Reading a nanobody interface against the primase/polymerase domain of Lentzea jiangxiensis

The site considered here mixes two kinds of surface that make different demands on a binder. Several arginines put positive charge on it, while leucines, valines and a methionine lie between them and offer only greasy contact. A few acidic residues sit at the edge, so charge that suits one spot may be wrong a short distance away. A binder has to satisfy the charges without leaving the apolar patches uncovered, and its loops have to fit closely enough to do both.

The target is the N-terminal bifunctional DNA primase/polymerase domain from Lentzea jiangxiensis, possibly one domain of a longer protein. The binder is a nanobody, a single antibody domain that reads its target mainly through three loops, CDR1 to CDR3. All the structures and binding outcomes described here were computed; none was measured in the laboratory.

Target sequence: MHGDPRPAGRSARWYSTVMGWRTDADESGGRLLLGRGIVAIDVPASWAPAVRATLERVERCTPALLLATTEPRVVFLAEADTSVLGQFQLPVGARFLTAPTMLRLPLASTAEQGGTIWYCPPDPAHRWLFPAGAVLQAVESAAAGGDASARPRRAGNSLFIG

Starting nanobody sequence: QVQLVESGGGLVQAGGSLRLSCAASGRTFSINAMGWFRQAQGKEREFVATIDWSDGYTYYTNSVKGRFTISRDDATNTVYLQMNSLKPEDTAIYYCAADTSPYYLLLGNEEDYGYWGQGTQVTVSS

Structure prediction before any mutation:
């Protein structure tokens, strides 16, 4: 892990070689290219603490970006699984992201600018991502105000279908 | 509300160059990225190039990389597409699009571009 105290970002090369992520970068900045098994779930930042708490009952939270805009968002990275290959539903306010979406990556030493920082940083010792189904379940609970009932939910249409 | 108007299209021989312009007006402070898409007759509209308004990051579809350059002029709220070494397969209607989402630099995902121009025709003859 480069840099302590934890800077907001790393080099684009670090993300591709250490985390194995698809990246594209030039002298202006760097981007994570979704695809090849990596998807993301975008939520209002106000939901993020509840999502993180749910995921951390199991393991260190999946990497997540904070988009520090006028209406802040948090984007949780996930590994695609069967829960997102068919029909599924998302709470109003959440978005499912996949290829060809690119996400702004925080870059080292100059990465504080541009409004994107790590909410949950990647850890080279724990390079796997949470399965998308686990993230979706945490998001559904956060949107419902923390309803922890074990009621099953039916998968619905994916966000890309409309 | 944002309005986009493209110009600069036309007929050009293969190997030639064109420069497209897209002028944005209205609530332009909300624009976070601008890009170009194109649609050839009988095909789906496809991503060409985009520029992130916050940091100037540019990205191109592979078939135009090295030949096309996207740029912007903040003073006039205008984005340009300089198209060099044009090929017949570049023939299409070119659309300018604006994204008001500050956290995406969007490739090929038309649903995230909230504002669109009417398009300008580019025809490349052999």
């Amino acid at each position: 892990m480069h840099g302590d105290p934890r800077p907001a970002g790393r080099s684009a090369r670090w993300y591709s070689t250490v985390m194995g992520w698809r990246t594209d970068a030039d002298e202006s900045g760097g981007r994570l290219l979704l695809g090849r098994g990596i998807v993301a779930i975008d939520v209002p930042a106000s939901w993020a603490p509840a999502v993180r708490a749910t995921l951390e009952r199991v393991e260190r939270c999946t990497p997540a970006l904070l988009l520090a805009t006028t209406e802040p968002r948090v984007v949780f990275l996930a590994e695609a699984d069967t829960s997102v290959l068919g029909q599924f539903q998302l709470p109003v306010g959440a978005r499912f992201l996949t290829a060809p979406t690119m996400l702004r990556l925080p870059l080292a030493s100059t990465a504080e600018q541009g409004g994107t920082i790590w909410y949950c940083p990647p850890d080279p010792a724990h390079r796997w991502l949470f399965p998308a189904g686990a993230v979706l379940q945490a998001v559904e609970s956060a949107a419902a105000g923390g309803d922890a009932s074990a009621r099953p939910r039916r998968a619905g249409n994916s966000l890309f279908i409309g | 509300q944002v309005q986009l108007v493209e110009s600069g299209g036309g007929l050009v021989q293969a190997g030639g160059s064109l420069r497209l312009s897209c002028a944005a007006s209205g609530r332009t402070f909300s624009i976070n990225a601008m890009g170009w898409f194109r649609q050839a007759q009988g095909k789906e509209r496809e991503f060409v190039a985009t520029i992130d308004w916050s940091d100037g990051y540019t990205y191109y579809t592979n078939s135009v990389k090295g030949r096309f350059t996207i740029s912007r002029d903040d003073a006039t709220n205008t984005v340009y597409l300089q198209m060099n070494s044009l090929k017949p397969e570049d023939t299409a209607i070119y659309y300018c699009a604006a994204d008001t989402s500050p956290y995406y630099l969007l490739l090929g995902n038309e649903e995230d571009y909230g504002y669109w121009g009417q398009g300008t025709q580019v025809t490349v003859s052999s």

Residues are numbered sequentially along each chain, so the nanobody numbers are not those of a standard antibody scheme. On the target, R31, L33, L67, R73, R95, L97, M102, L103 and R104 lie in strands, while D24, S28, T69, P100 and T101 lie in loops. The starting nanobody has no confidently modelled pose, so its own contacts can't be described. Each step below changes the best design so far, called the parent.

Step 1. Predicted binding with S54E holds. Position 54 of the binder is in CDR2, and the substitution exchanges a small polar side chain for a longer, negatively charged one. Neither version is placed confidently on the target, so the contacts can't say why the added charge makes so little difference. The parent stays as it was.

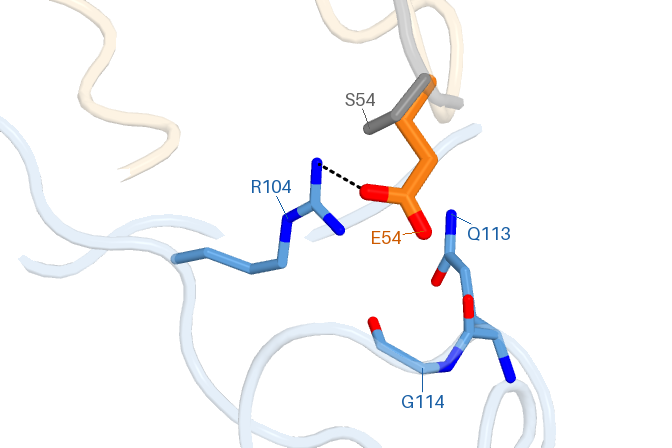
S54E in the binder, shown with target residues R104, Q113 and G114; the old side chain is gray, the new one orange and the target's residues blue. Only one of the repeated predictions is pictured each time, with dashes for its possible hydrogen bonds; a bond that most other predictions lack is treated as absent in the text.

Step 2. T58S in the binder, when compared with the parent, produces equivalent predicted binding. This CDR2 substitution removes one methyl group and keeps the hydroxyl. S58 makes no steady contact with the target, and T58 had no confident placement to compare it with. The small effect is perhaps what one would expect from so slight a change at a position that does little at the interface. The parent is kept.

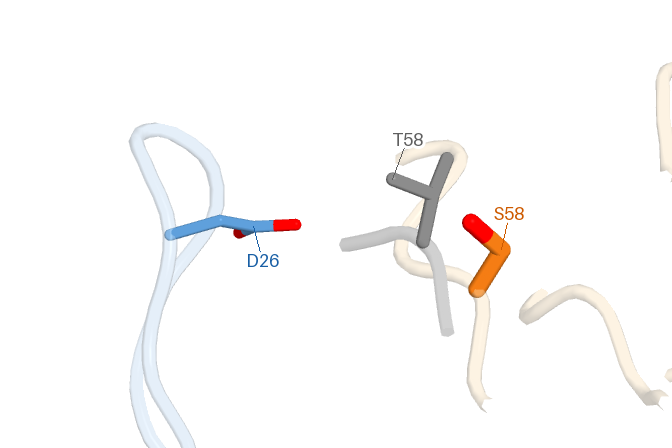
T58S in the binder, shown with target residue D26.

Step 3. When W53L is introduced into the parent, predicted binding to the target is improved. The substitution replaces a large aromatic side chain in CDR2 with a smaller aliphatic one. L53 itself has no steady contact with the target, so the gain can't be put down to a new interaction there. Relief from the bulk of tryptophan is possible, but the contacts don't show it. The design with L53 becomes the parent.

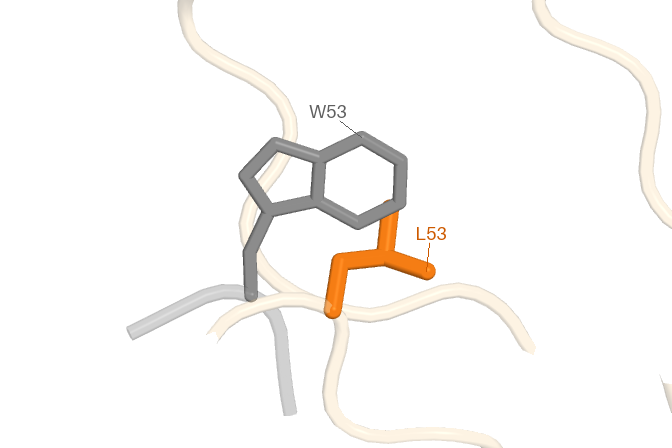
W53L in the binder; no target residue is close enough to be drawn.

Step 4. Predicted binding with D55K, Y104V and G108R together worsens greatly. In the parent, D55 in CDR2 forms salt bridges with the target's R31 and R104. In CDR3, Y104 only grazes R104, and G108 lightly meets P100 and M102. With all three substitutions no confident pose remains. Lysine at 55 would set positive charge against two arginines, a likely source of repulsion, but the three changes aren't separated, so the loss can't be assigned to one of them. The parent is unchanged.

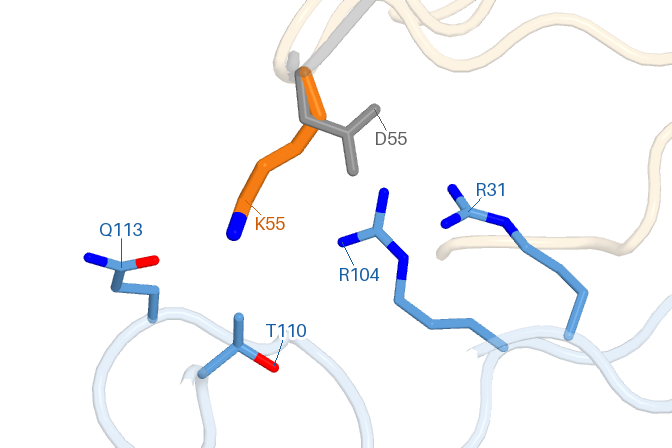
D55K, laid onto the earlier design's pose, with target residues R31, R104, T110 and Q113.

Step 5. P102G, L105G and L106I in the binder, when compared with the parent, produce tighter predicted binding. All three lie in CDR3. P102 touches T69 and T70 lightly, and G102 still brushes T69. L105 packs on R104, G115 and T116 and shares a backbone-to-backbone hydrogen bond with R104; G105 gives up the packing but keeps that bond. L106 packs on L67, L97, T101 and L103, while I106 keeps L67 and L103. The trio therefore gains despite fewer listed contacts. Greater freedom for the loop to settle is one possible reason, though no single change can be credited. All three are carried forward.

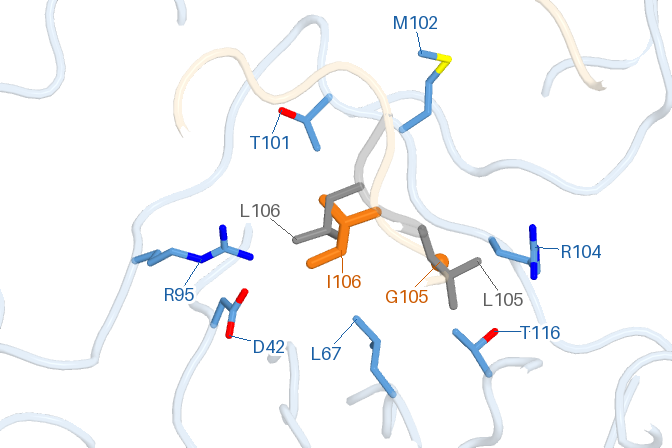
L106I and L105G in the binder, with target residues D42, L67, R95, T101, M102, R104 and T116.

Step 6. When Y57N, G105K and I106T are introduced into the parent, predicted binding to the target is greatly weakened. Y57, in CDR2, hydrogen-bonds to D24 and packs on D24, E27, S28, R31 and M102. G105 holds its backbone hydrogen bond with R104, and I106 packs on L67 and L103. The variant has no confident pose. Replacing a broad aromatic ring and a greasy side chain with smaller or more polar ones probably costs apolar contact, but the share due to each substitution is unknown. The parent stays.

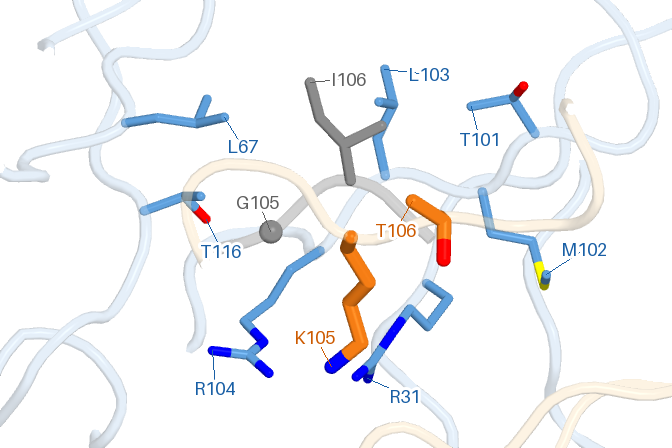
I106T and G105K, laid onto the earlier design's pose, with target residues R31, L67, T101, M102, L103, R104 and T116.

Step 7. Predicted binding with Y57Q worsens greatly. This time position 57 is changed alone, so the loss belongs to it. Tyrosine brings both a hydrogen bond to D24 and an aromatic face against D24, E27, S28, R31 and M102. Glutamine can still form hydrogen bonds but has no ring, and the confident pose disappears. The likeliest reason is that polarity alone doesn't replace the aromatic surface. The parent is retained.

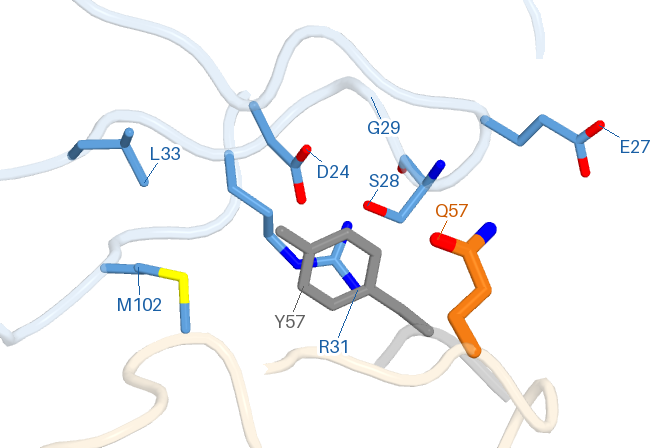
Y57Q in the binder, with target residues D24, E27, S28, G29, R31, L33 and M102.

Step 8. D112G in the binder, when compared with the parent, produces much looser predicted binding. D112 is in CDR3 and makes a salt bridge with the target's R95. Glycine has no side chain to carry the negative charge, and no confident pose is found. Losing the partner of a buried or nearby arginine is a plausible cause, since R95 would then lack this source of charge balance. The parent goes on unchanged.

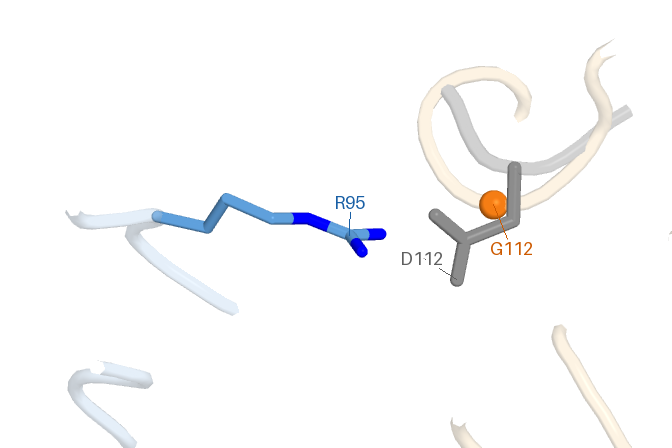
D112G in the binder, with target residue R95.

Step 9. When L107K is introduced into the parent, predicted binding to the target is greatly weakened. L107, in CDR3, packs on M102 and shares a backbone-to-backbone hydrogen bond with it. The lysine variant has no confident pose. A charged side chain is a poor substitute for leucine against the apolar methionine, which probably explains the loss. The parent stays in place.

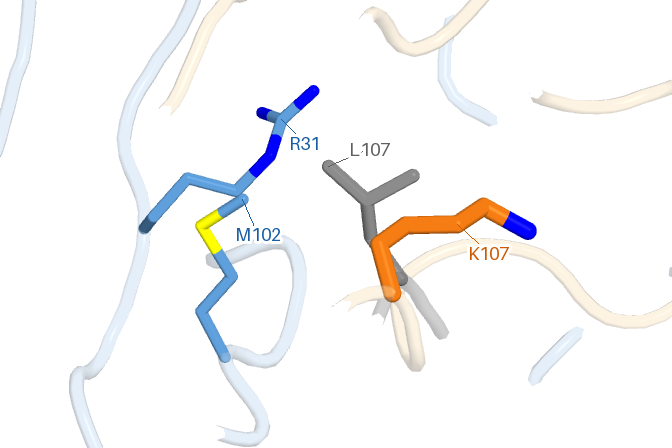
L107K in the binder, with target residues R31 and M102.

Step 10. Predicted binding with G108D worsens greatly. G108 lies in CDR3 and comes lightly against P100, T101 and M102. Aspartate adds both size and negative charge, and no confident pose survives. The light contacts suggest that there may be little room here for a side chain, although this substitution can't separate size from charge. The parent is kept.

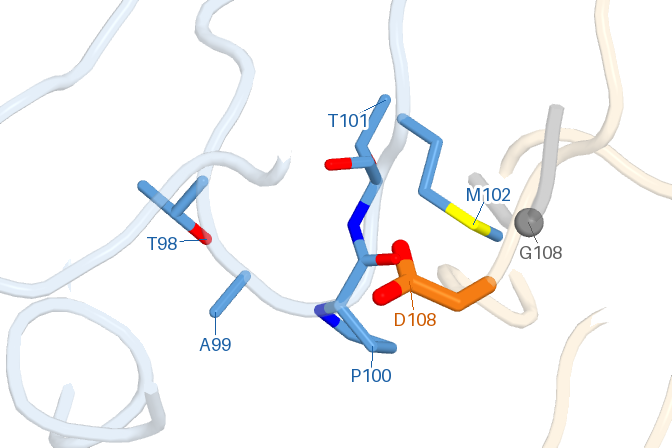
G108D, laid onto the earlier design's pose, with target residues T98, A99, P100, T101 and M102.

Step 11. G102S, Y103F and G105S in the binder, when compared with the parent, produce much looser predicted binding. All are in CDR3. S102 packs on T69, which G102 only brushed. Y103 packs on R73 and R95, whereas F103 has no steady contact. S105 lightly touches M102 and R104 but lacks the backbone hydrogen bond that G105 makes with R104. N109, which isn't substituted, also loses its packing on T101. The new contact at 102 evidently doesn't make up for these losses, but the changes came together and none can be singled out. The parent remains.

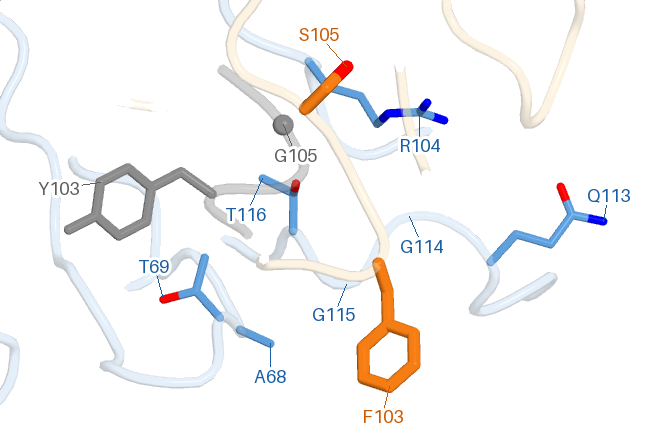
G105S and Y103F in the binder, with target residues A68, T69, R104, Q113, G114, G115 and T116.

Step 12. When Y57D is introduced into the parent, predicted binding to the target is greatly weakened. The CDR2 tyrosine again gives up its hydrogen bond to D24 and its packing on D24, E27, S28, R31 and M102, and the variant has no confident pose. Aspartate lacks the aromatic ring, and its negative charge probably sits badly near D24 and E27, even with R31 close by. The parent is not replaced.

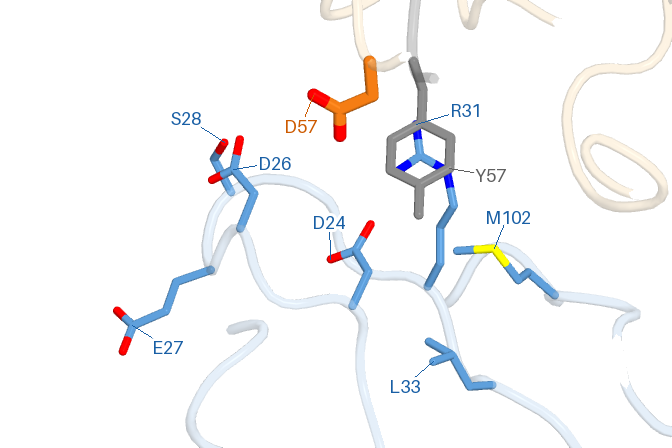
Y57D in the binder, with target residues D24, D26, E27, S28, R31, L33 and M102.

Step 13. Predicted binding with D52E, Y59V and G105V together worsens greatly. D52 and Y59 are in CDR2: the first forms salt bridges with R31 and R104, and the second packs on L33 and M102. G105 in CDR3 keeps its backbone hydrogen bond with R104. No confident pose remains for the variant. Glutamate preserves the charge but is longer, and valine offers less surface than tyrosine, so a poorer fit is plausible. Which substitution matters most is left open. The parent stands.

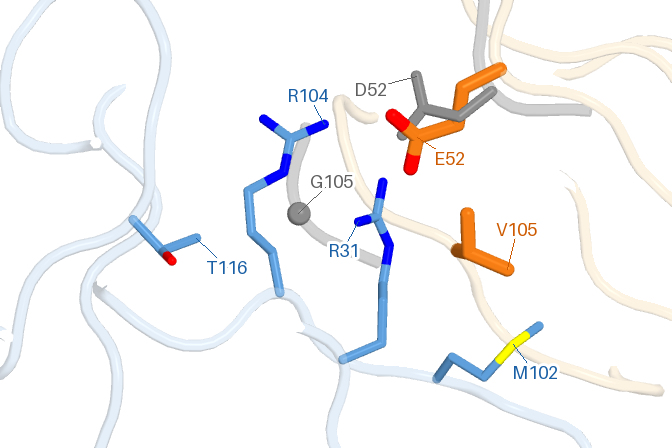
G105V and D52E, laid onto the earlier design's pose, with target residues R31, M102, R104 and T116.

Step 14. Y57W in the binder, when compared with the parent, produces much looser predicted binding. Here the CDR2 side chain remains aromatic, and W57 still packs on D24, R31 and M102. It loses the hydrogen bond to D24 and the packing on E27 and S28, and F47 in the binder's framework no longer packs on P100. An aromatic ring alone therefore seems insufficient; the larger tryptophan may not fit as tyrosine does. The parent is unaltered.

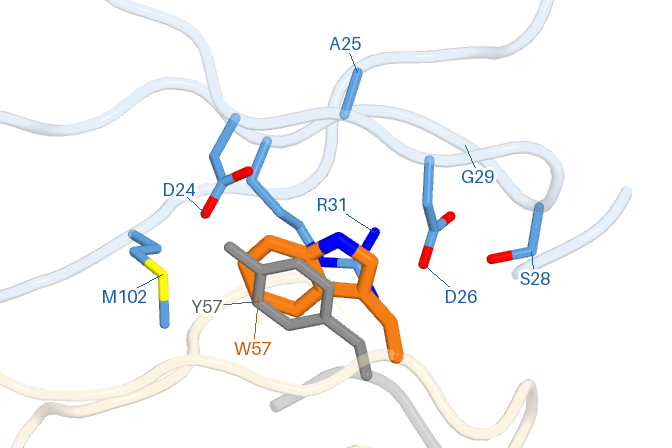
Y57W in the binder, with target residues D24, A25, D26, S28, G29, R31 and M102.

Step 15. When G108A is introduced into the parent, predicted binding to the target is greatly weakened. A108 in CDR3 packs on P100 and makes a backbone hydrogen bond to T101, but the whole pose shifts. D99 gains a salt bridge with R95, S101 a hydrogen bond to R95, and Y104 a backbone-to-backbone hydrogen bond with R104. Against that, F47 loses P100, Y59 loses L33 and Y103 loses R73. Even one methyl group appears to be too much at this position, and the gains don't make up for it. The parent carries on.

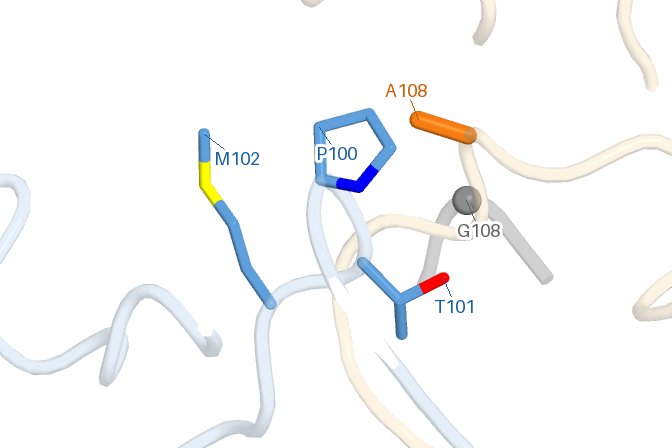
G108A in the binder, with target residues P100, T101 and M102.

Step 16. Predicted binding with Y104T improves. Y104, in CDR3, packs on T69 in the parent; T104 only grazes T69 and R104. The smaller side chain thus gives a better prediction with less contact, so the contacts don't explain the gain. At most, they suggest that the tyrosine's packing here wasn't essential. The design with T104 becomes the parent.

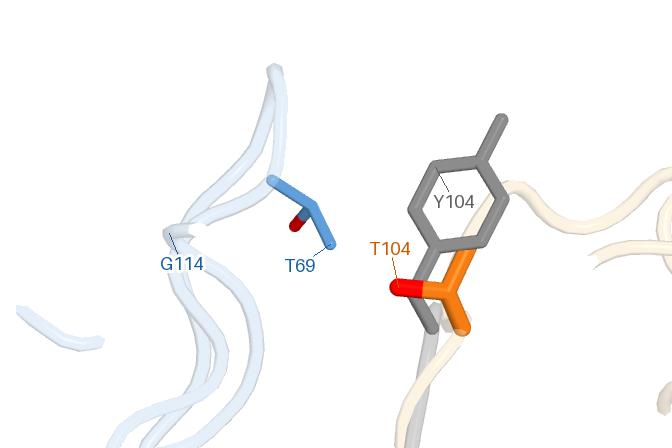
Y104T in the binder, with target residues T69 and G114.

Step 17. D52F, G105W and I106E in the binder, when compared with the parent, produce much looser predicted binding. D52 in CDR2 forms salt bridges with R31 and R104, G105 in CDR3 makes its backbone hydrogen bond with R104, and I106 packs on L67 and L103. With the three substitutions there is no confident pose. Phenylalanine removes a negative charge that faces arginines, and glutamate puts charge against leucines; both are likely to hurt, though their effects aren't separated. The parent is kept.

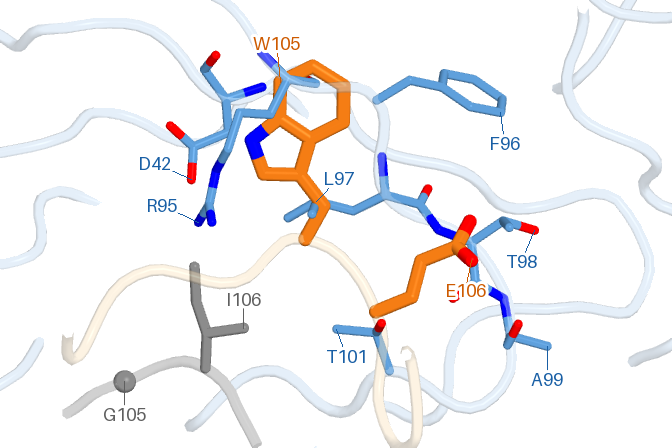
G105W and I106E, laid onto the earlier design's pose, with target residues D42, R95, F96, L97, T98, A99 and T101.

The best design overall is the one reached at step 16. It carries W53L, P102G, Y104T, L105G and L106I, its interface is modelled confidently, and its predicted binding is far better than that of the starting nanobody.

Best nanobody sequence: QVQLVESGGGLVQAGGSLRLSCAASGRTFSINAMGWFRQAQGKEREFVATIDLSDGYTYYTNSVKGRFTISRDDATNTVYLQMNSLKPEDTAIYYCAADTSGYTGILGNEEDYGYWGQGTQVTVSS

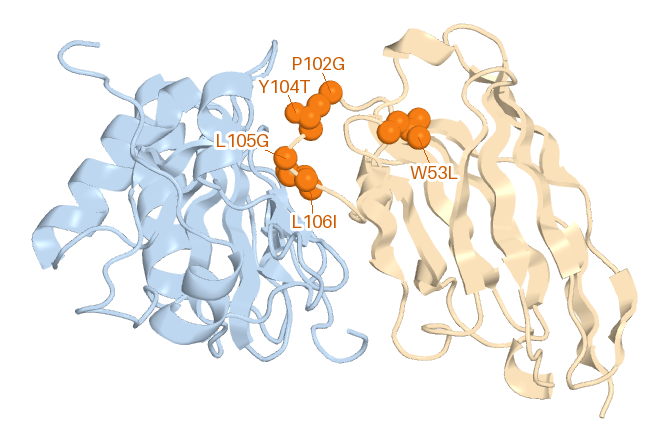
The whole complex, with the target in pale blue, the binder in pale orange and the side chains that differ from the start as orange spheres.

What this target wants from a binder, as far as the predictions go, is negative charge placed opposite its arginines. D52 and D55 both pair with R31 and R104, and D112 pairs with R95. Only D112 was tested alone, and losing it was costly. The changes at 52 and 55 came in groups, so the case for keeping those aspartates is suggestive. S54 adds a hydrogen bond to R104 in the best design, though S54E made little difference when tried on the start.

The predictions favor tyrosine at 57 most clearly. Glutamine, aspartate and tryptophan each failed there alone, which points to a need for both the ring and the hydrogen bond to D24. Y59 on L33 and M102, and Y103 on R73 and R95, also look worth keeping, but they were changed only alongside other residues.

In CDR3, an apolar side chain suits position 107, which rests on M102, and probably position 106, which rests on L67 and L103. Lysine at 107 failed alone; the polar and charged choices at 106 failed only in company. Glycine is strongly favored at 108, where even alanine was costly. It also looks sensible at 105, where every later replacement came in a losing group, but that evidence is shared. Leucine at 53 and threonine at 104 are favored for reasons that the contacts don't reveal.

The things to avoid are positive charge facing the arginines, charge set against the leucines and M102, and added bulk at 108.